# Design review: an 87-residue minibinder against a Wbl-type domain protein

The target is the 4Fe-4S Wbl-type domain-containing protein from Micromonospora.

Target sequence: MLPKFVGQPGQACADSDTRLFFLESTERAAKAICNTAPCRWRAECLQFVLQMTADRDRYGVWGGTTPEERRLLRRERATRRFARDAAQVARGAAQCVELWNQGWLIGDIAHHLGISYAEVYEAIDQAGVTYAMVTERNEQAQRNTDQAPTAQPQ

Starting binder, the first parent: NSIKSLKKLEKELDKLLEKYVEKALKSGKVDLDKFIKEAVKIAKKHGVKLSKKEIKYYKKAINAQEFKTLFMFAQYITQAFERKLNQ

A model of the two together, with the target as the first chain:
Amino acid sequence: MLPKFVGQPGQACADSDTRLFFLESTERAAKAICNTAPCRWRAECLQFVLQMTADRDRYGVWGGTTPEERRLLRRERATRRFARDAAQVARGAAQCVELWNQGWLIGDIAHHLGISYAEVYEAIDQAGVTYAMVTERNEQAQRNTDQAPTAQPQ
Amino acid sequence: NSIKSLKKLEKELDKLLEKYVEKALKSGKVDLDKFIKEAVKIAKKHGVKLSKKEIKYYKKAINAQEFKTLFMFAQYITQAFERKLNQ
Repeated sequence: MLPKFVGQPGQACADSDTRLFFLESTERAAKAICNTAPCRWRAECLQFVLQMTADRDRYGVWGGTTPEERRLLRRERATRRFARDAAQVARGAAQCVELWNQGWLIGDIAHHLGISYAEVYEAIDQAGVTYAMVTERNEQAQRNTDQAPTAQPQ
Repeated sequence: NSIKSLKKLEKELDKLLEKYVEKALKSGKVDLDKFIKEAVKIAKKHGVKLSKKEIKYYKKAINAQEFKTLFMFAQYITQAFERKLNQ
């Protein structure tokens, strides 16, 4: 999806020298531009950069924040998320294994629980379900679908 | 495998980003048009085709916006690849 603020009016940095925003020595000035104008798109800019992988987010003032401030923000969010998610992951993993044992396809499990396919794979893998077993179930389900009623077999 | 293909794309894009950031630090200017041309080639290599409309949208960036656009365009290509994998 295209970011809403690229090339749009109201970006305070449109009038700023490029280096002002990616040199450490000018971070204070760049932050001031974002925060005191203020930039119409400050919140969207910050939201976008925080959605990038941390490895890619090493440069520049975005949404009034420095790379170091964003590393701290991500660390704080991860710590809170980990505490909440440890208990939730354990319950969700048990649900994944239960549905698998009932014969569900991983895609149907993911849809039913509102989680990603990767999360389902991880949960059932920890319970000893191999990729081969997942593949076999998917292939059996496809064979069953291919044998659905046809009007006139030849 | 699809995860390995995504990591290859990310590595090529990250290498390209580093190259253009280093140039921009030295010169004070971002060669956004050339970056976009190279990024489109990388995208095409990985089965991601970008429209003229998408490319034109990112080329609107000026001044400090150009620096941010390096990362936004790379992220857009990565996201387009991920969408393709999920279809």

Every structure, contact and outcome described here is a model's prediction, and none has been measured at the bench.

1. Variant p.Asn63Gln, a single edit. Predicted outcome: a binder much looser than the parent. Residue 63 sits in the binder's loop before helix 4. In the parent, the Asn63 side chain hydrogen-bonds to the backbone of the target's Ala14 and packs against that residue, while its own backbone bonds to Thr18. Gln63 keeps no lasting contact with the target, and the whole binder shifts. Binder Tyr57 and Tyr58 both lose hold of target Pro3. The longer side chain probably does not fit where Asn63 sat. The parent is unchanged.

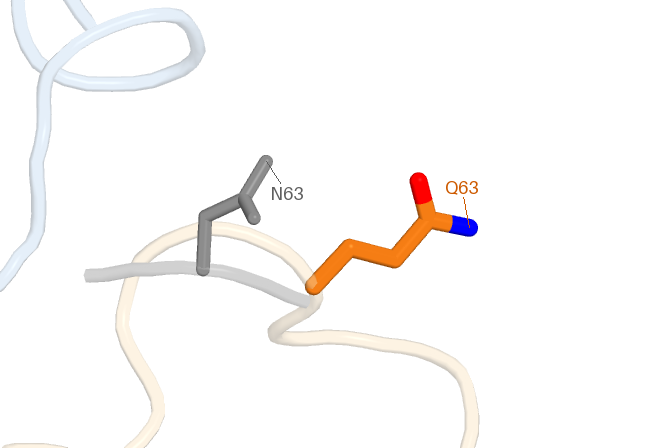
Close-up of p.Asn63Gln with the old side chain gray and the new one orange, the old binder laid onto the new pose; target residues would be blue, but none is close enough to be drawn. These views use one predicted model apiece and draw its polar contacts as dashes; the text counts only contacts that most of the models share.

2. The variant combining p.Asp14Thr, p.Glu18Arg, p.Leu25Lys and p.Asn63Thr yields a binder that, compared with the parent, is predicted to grip the target far less firmly. The first three edits are on helix 1, where Asp14 and Glu18 form salt bridges with the target's Arg56 and Arg58, and Leu25 packs on its Phe22. The fourth replaces the loop Asn63 that holds Ala14 and Thr18. The model cannot place this variant with confidence, so its new contacts cannot be read. One plausible factor is Arg18, which brings a positive charge to a spot where Glu18 had paired with an arginine, but four edits together leave the blame unassigned. The parent stays.

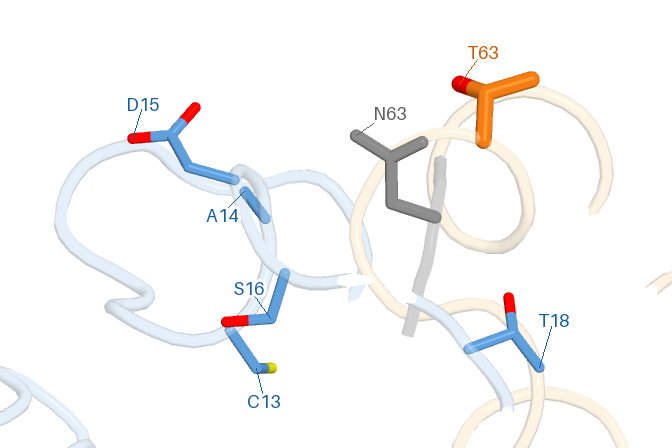
Close-up of p.Asn63Thr, the variant laid onto the earlier design's pose, with target residues Ala14, Ser16 and Thr18 among those drawn.

3. As for p.Tyr57Asp, p.Asn63Asp, p.Gln65Pro and p.Lys68Gln together, the binder ends up binding much worse, by the model's estimate. In the parent, Tyr57 on helix 3 packs on target Leu2 and Val6, and its side chain hydrogen-bonds to the backbone of Pro3 and Val6. In the loop, Asn63 holds Ala14 and Thr18, and Gln65 bonds to Gln11. On helix 4, Lys68 packs on Cys45 and Trp62 and bonds to the backbone of Val61. No replacement has a reliable predicted position. Asp57 would set a charge where an aromatic ring had met greasy residues, which may contribute, though nothing here separates the four. The parent carries on unedited.

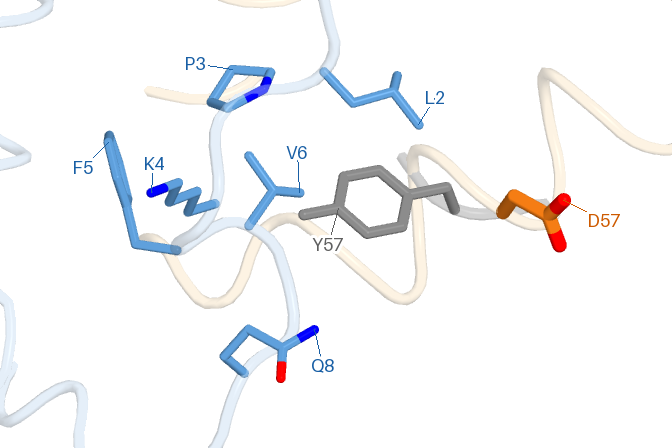
Close-up of p.Tyr57Asp, the variant laid onto the earlier design's pose, with target residues Leu2, Pro3 and Val6 among those drawn.

4. From what the model says, p.Glu18Leu, p.Ala24Leu, p.Gly28Glu and p.Tyr76Phe, made together, likely diminish binding severely. Glu18 and Ala24 are on helix 1, the first bridging to target Arg58 and the second packing on Phe22. Gly28, in the loop beyond, only grazes Thr18 and Arg19. Tyr76, on helix 4, packs on Met1 and Leu2. The model again fails to settle on a pose, so the new contacts are unknown. Leu18 cannot form a salt bridge, which is a likely cost, but the variant does not show how much each edit matters. The parent is kept.

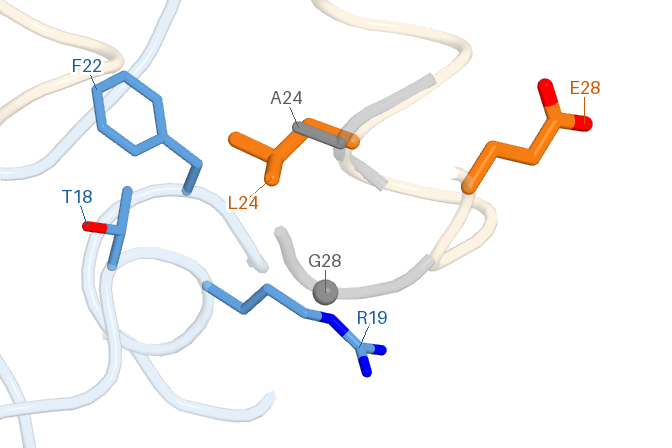
Close-up of p.Ala24Leu and p.Gly28Glu, with target residues Thr18, Arg19 and Phe22 drawn.

5. Variant p.Gly28Ser, p.Tyr57Trp, p.Ala64Leu and p.Met72Tyr. Predicted outcome: a binder looser than the parent. On helix 4, Met72 packs on target Pro3, Phe5, Val6, Phe48 and Trp62; Tyr72 keeps all of these and adds Leu2. On helix 3, Trp57 packs on Met1 and Leu2 but gives up Val6 and both of Tyr57's hydrogen bonds. In the loop, Ala64 had packed on Cys13, Ser16 and Phe21 and paired backbone to backbone with Ser16, whereas Leu64 merely brushes Val6 and Gly7. Ser28 touches Arg19 as lightly as Gly28 did. The binder also shifts. The lost hydrogen bonds at 57 may outweigh the added contact at 72, but the edits are not tested apart. The parent holds.

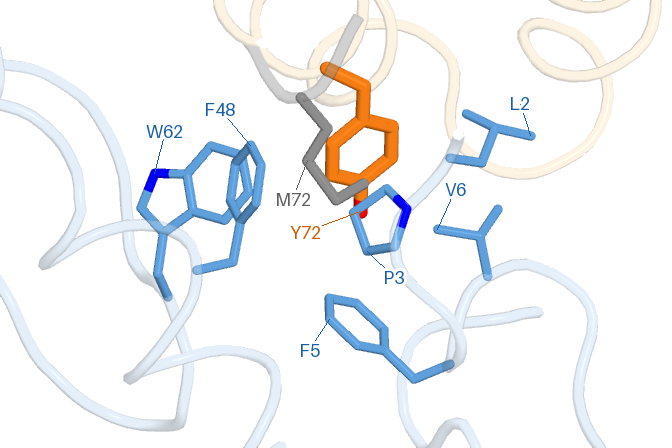
Close-up of p.Met72Tyr, with target residues Leu2, Phe48 and Trp62 among those drawn.

6. The variant with p.Leu25Lys, p.Ala64Gly, p.Lys68Met and p.Met72Leu yields a binder that, compared with the parent, is predicted to grip the target less firmly. On helix 1, Lys25 leaves target Phe22 and only skims Leu23. In the loop, Gly64 loses Ala64's packing and its backbone pairing with Ser16. On helix 4, Met68 still packs on Trp62 but drops Cys45 and the bond to Val61's backbone, while Leu72 gains Leu2 and loses Phe5 and Val6. The pose moves, and the salt bridge from Glu18 to Arg58 disappears. Met68 has no polar group to replace the lysine's hydrogen bond, a possible part of a loss that the four edits share. The parent is retained.

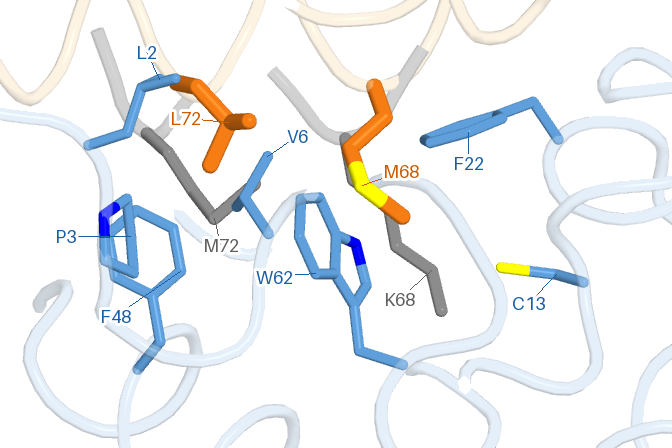
Close-up of p.Met72Leu and p.Lys68Met, with target residues Leu2, Phe48 and Trp62 among those drawn.

7. As for p.Lys68Asn, alone this time, the binder ends up binding worse, again as predicted. Lys68 lies on helix 4, packing on the target's Cys45 and Trp62 and hydrogen-bonding to the backbone of Val61. Asn68 keeps only the contact with Trp62, and Asn63 in the nearby loop stops packing on Ala14. The shorter side chain probably cannot cover the same ground. The next variant still starts from the original parent.

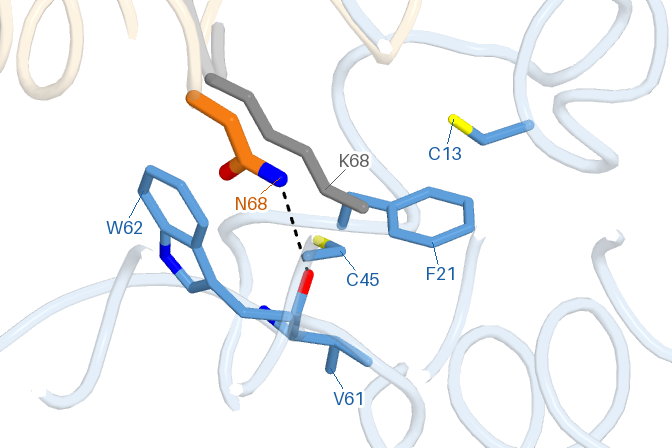
Close-up of p.Lys68Asn, with target residues Cys45, Val61 and Trp62 among those drawn.

8. From what the model says, p.Leu25Gln likely has no real effect on binding. Leu25, near the end of helix 1, packs on the target's Phe22, and Gln25 does the same. Far away on helix 4, binder Gln79 picks up a hydrogen bond to target Gln51. A neutral polar side chain that still lies against Phe22 seems to be tolerated here. With no predicted gain, the edit is not carried forward.

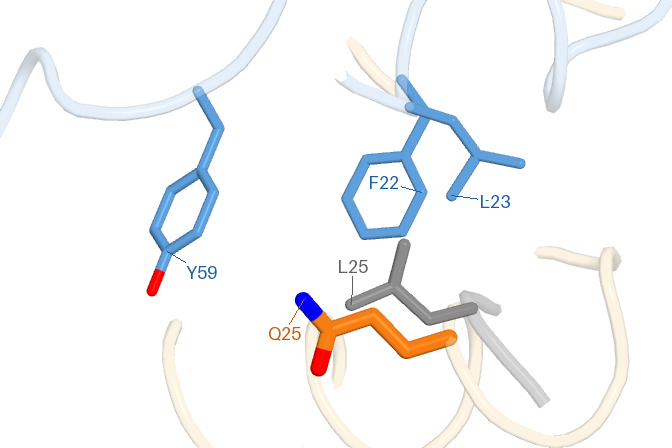
Close-up of p.Leu25Gln, with target residues Phe22, Leu23 and Tyr59 drawn.

9. Variant p.Thr78Asp. Predicted outcome: a binder tighter than the parent. Residue 78 is on helix 4, where Thr78 hydrogen-bonds to the target's Arg56. Asp78 makes a salt bridge with the same arginine. Elsewhere, Lys68 now packs on Cys13, Gln79 bonds to Gln51, and Met72 loses Pro3. A negative charge facing a positive one is the likeliest reason for the gain. This variant becomes the parent, so Asp78 is present from here on.

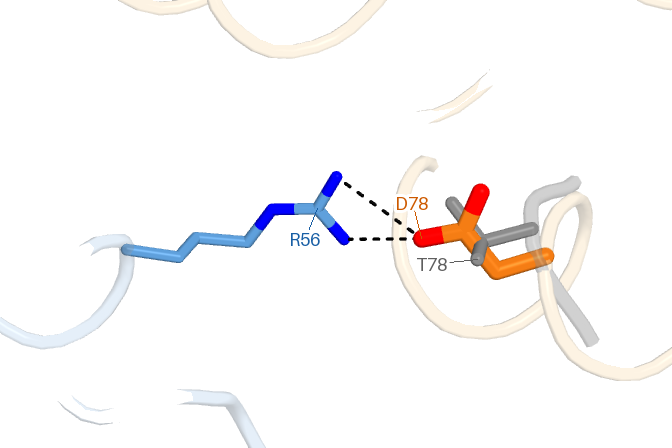
Close-up of p.Thr78Asp, with target residue Arg56 drawn.

10. The p.Phe67Asn edit yields a binder that, compared with the new parent, is predicted to grip the target far less firmly. Phe67, at the start of helix 4, packs on the target's Thr18, Phe22 and Tyr59. Asn67 still reaches Thr18 and Phe22 but not Tyr59. In the loop before it, Asn63 loses its hydrogen bonds to Ala14 and Thr18. A small polar side chain is probably a poor substitute for an aromatic ring between Phe22 and Tyr59. The Asp78 parent stands.

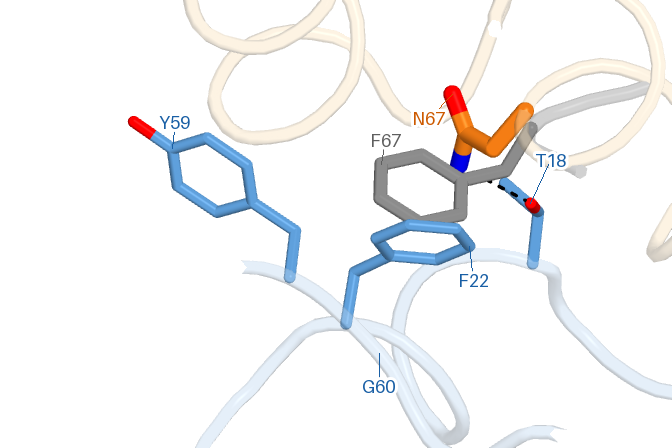
Close-up of p.Phe67Asn, with target residues Thr18, Phe22 and Tyr59 among those drawn.

11. As for p.Lys68Tyr, the binder ends up binding better, according to the model. In this parent, Lys68 on helix 4 packs on the target's Cys13, Cys45 and Trp62 and hydrogen-bonds to the backbone of Val61. Tyr68 keeps that bond and Trp62, and trades the two cysteines for Phe21 and Phe22. On helix 1, Asp14 now packs on Arg56 and Glu22 bonds to Tyr59, while on helix 3 Tyr57 lets go of Pro3. The gain plausibly comes from an aromatic ring meeting aromatic neighbors without losing the polar contact. Tyr68 joins Asp78 in the parent.

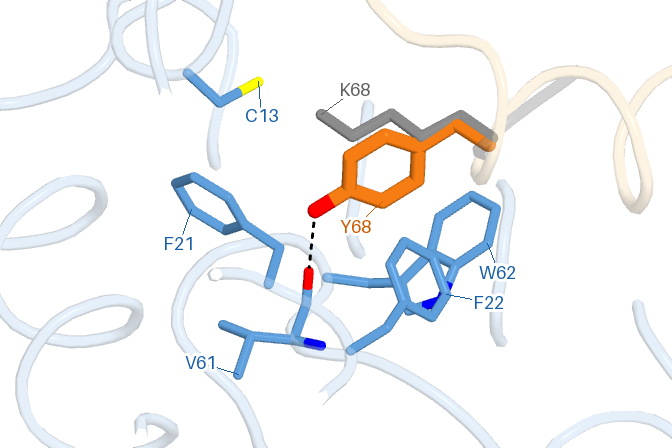
Close-up of p.Lys68Tyr, the old binder laid onto the new pose, with target residues Phe21, Phe22, Val61 and Trp62 among those drawn.

12. From what the model says, p.Glu10Gln, p.Gly28Glu, p.Phe71Trp and p.Asp78Asn together likely diminish binding severely. Glu10, on helix 1, grazes target Thr53 and Arg56, and Gly28 grazes Thr18 and Arg19. On helix 4, Phe71 packs on Phe22, Met52, Tyr59 and Trp62, and Asp78 bridges to Arg56. The variant has no dependable pose, so no new contact can be described. Asn78 gives up the charge that faced Arg56, a probable cost, but the other three edits may matter too. The parent keeps Asp78 and Phe71.

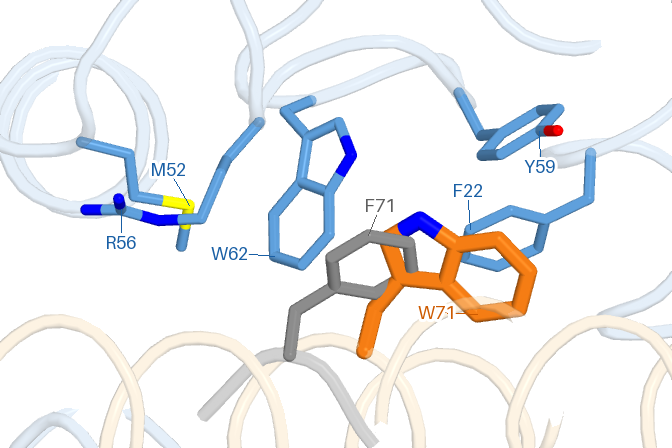
Close-up of p.Phe71Trp, with target residues Phe22, Tyr59 and Trp62 among those drawn.

13. Variant p.Tyr68Phe. Predicted outcome: a binder looser than the parent. This edit on helix 4 removes only a hydroxyl. Phe68 packs on the target's Cys13, Phe21, Val61 and Trp62, but it loses contact with Phe22 and the hydrogen bond to Val61's backbone. On helix 1, Glu22 loses Tyr59 and Asp14 stops packing on Arg56, although Asn63 regains its bonds to Ala14 and Thr18. The missing hydroxyl is the simplest explanation. Tyr68 remains in the parent.

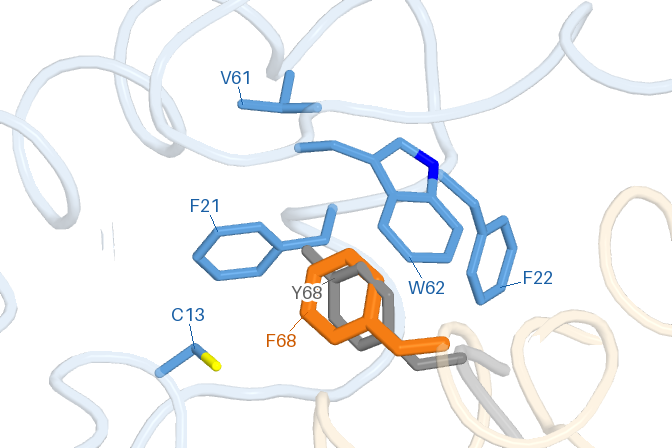
Close-up of p.Tyr68Phe, with target residues Phe21, Phe22, Val61 and Trp62 among those drawn.

14. The p.Gln75Asn edit yields a binder that, compared with the parent, is predicted to grip the target less firmly. Gln75, on helix 4, packs on the target's Phe48 and Met52 and hydrogen-bonds to Arg56. Asn75 retains Phe48 and the bond to Arg56 but loses Met52. Helix 1 also gives up Glu22's bond to Tyr59. Since the two side chains share the same amide group, the shorter reach of Asn is the likely drawback. The parent keeps Gln75.

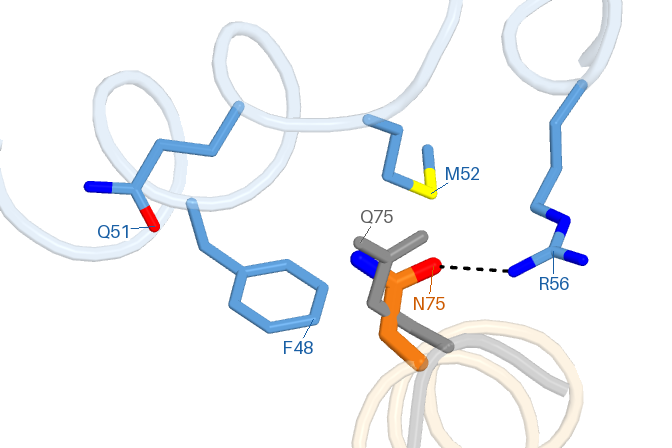
Close-up of p.Gln75Asn, with target residues Phe48, Met52 and Arg56 among those drawn.

15. As for p.Ala64Met, the binder ends up binding about as well as before, in the model's view. In the current parent, the loop residue Ala64 just grazes the target's Ala14. Met64 packs on Val6 instead, Met72 gains Leu2, and Glu22 packs on Tyr59. The contacts do not explain why these additions bring no predicted benefit. The parent is not replaced.

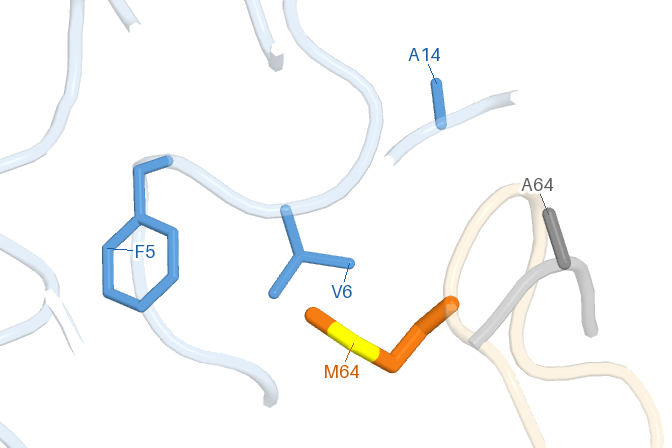
Close-up of p.Ala64Met, with target residues Phe5, Val6 and Ala14 drawn.

16. From what the model says, p.Ala64Gly, p.Tyr68Phe, p.Phe71Trp and p.Met72Tyr together likely enhance binding. Gly64, in the loop, makes only light contacts. On helix 4, Phe68 gives up the bond to Val61 but packs on the target's Thr18, Phe21, Phe22 and Trp62. Trp71 keeps all of Phe71's partners and adds Arg56. Tyr72 loses Phe5 while gaining Leu2 and Trp62. On helix 3, Tyr57 packs on Met1, and Tyr58's side chain bonds to Met1's backbone. The larger aromatic surface on helix 4 may explain the gain, but no single edit can claim it. All four enter the parent.

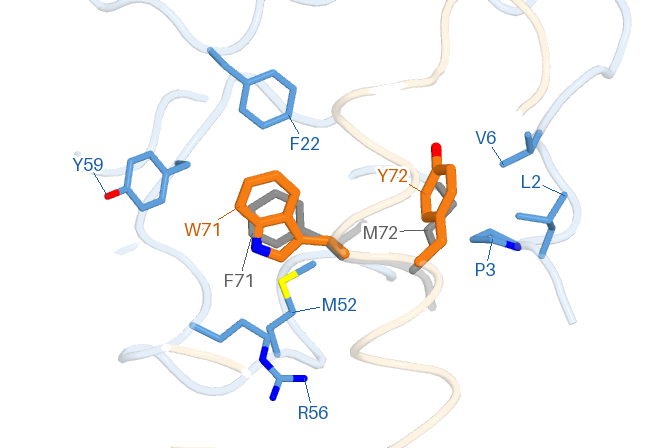
Close-up of p.Phe71Trp and p.Met72Tyr, with target residues Leu2, Phe22, Arg56 and Tyr59 among those drawn.

17. Variant p.Tyr58Asn. Predicted outcome: a binder looser than the parent. Tyr58, on helix 3, packs on the target's Met1 and Leu2 and hydrogen-bonds to Met1's backbone. Asn58 packs on Leu2 alone. Gln79 picks up a bond to Met1's backbone, but Tyr57 no longer packs on that residue. Losing the tyrosine's ring and hydroxyl probably weakens the hold on the target's first residues. Tyr58 stays in the parent.

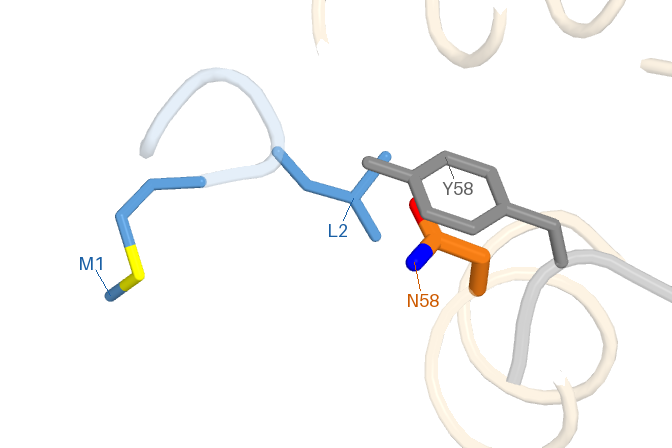
Close-up of p.Tyr58Asn, with target residues Met1 and Leu2 drawn.

18. The p.Gln79Asp edit yields a binder that, compared with the parent, is predicted to grip the target just as firmly. Residue 79, near the end of helix 4, has no lasting contact with the target as either Gln or Asp, which fits the flat result. Some contacts drop out elsewhere: Glu22 with Tyr59, and Tyr57 and Tyr76 with Met1. The parent keeps Gln79.

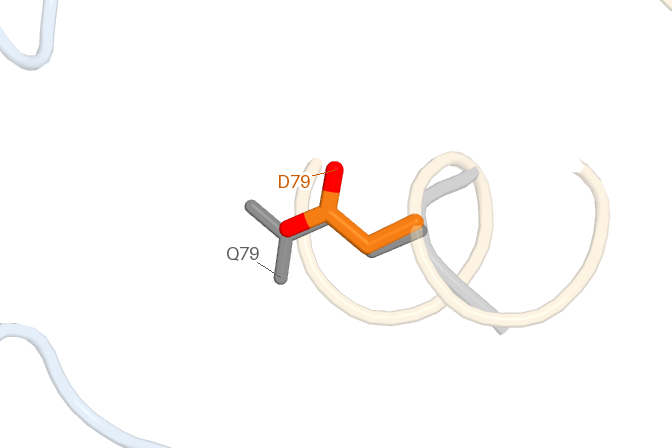
Close-up of p.Gln79Asp, with no target residue close enough to be drawn.

The best design overall is therefore the variant from paragraph 16, carrying Gly64, Phe68, Trp71, Tyr72 and Asp78. It is predicted to bind far better than the starting binder.

Final sequence: NSIKSLKKLEKELDKLLEKYVEKALKSGKVDLDKFIKEAVKIAKKHGVKLSKKEIKYYKKAINGQEFFTLWYFAQYIDQAFERKLNQ

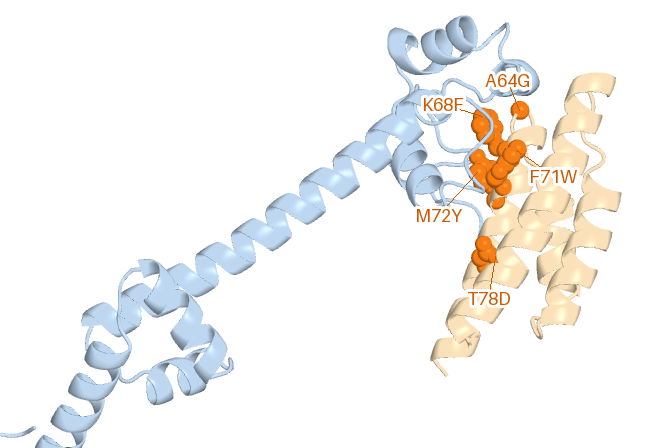
The whole final complex, with the target pale blue, the binder pale orange, and the side chains that differ from the start shown as orange spheres.

For this target, the predictions favor a broad aromatic face on helix 4. Phe67 is the clearest case, since Asn there costs a great deal by itself. At 68, an aromatic outdoes Lys. Tyr beats Phe when only that residue changes, yet Phe belongs to the best design, so the choice seems to depend on its neighbors. Trp71 and Tyr72 are in the best design too, but each also appears in a losing combination, so their support is shared rather than proven.

The target's arginines call for negative charge. Asp78 opposite Arg56 is the best-supported choice, and keeping Asp14 and Glu18 near Arg56 and Arg58 looks prudent, though their replacements were only tried in groups. Gln75 should keep its length, because Asn loses Met52.

At the target's first residues, Tyr58 earns its place by itself. Tyr57 is best left alone, with the caution that Asp and Trp were tried there only alongside other edits.

In the loop, Asn63 should be changed warily: Gln alone is heavily penalized in the starting design, even though Asn63 has no listed contact in the final one. Residue 64 tolerates Met, and Gly has appeared in both better and worse combinations. Positions 25 and 79 accept a neutral polar and an acidic residue respectively, with no predicted benefit. What the predictions warn against most clearly is putting small polar side chains where aromatic rings meet the target.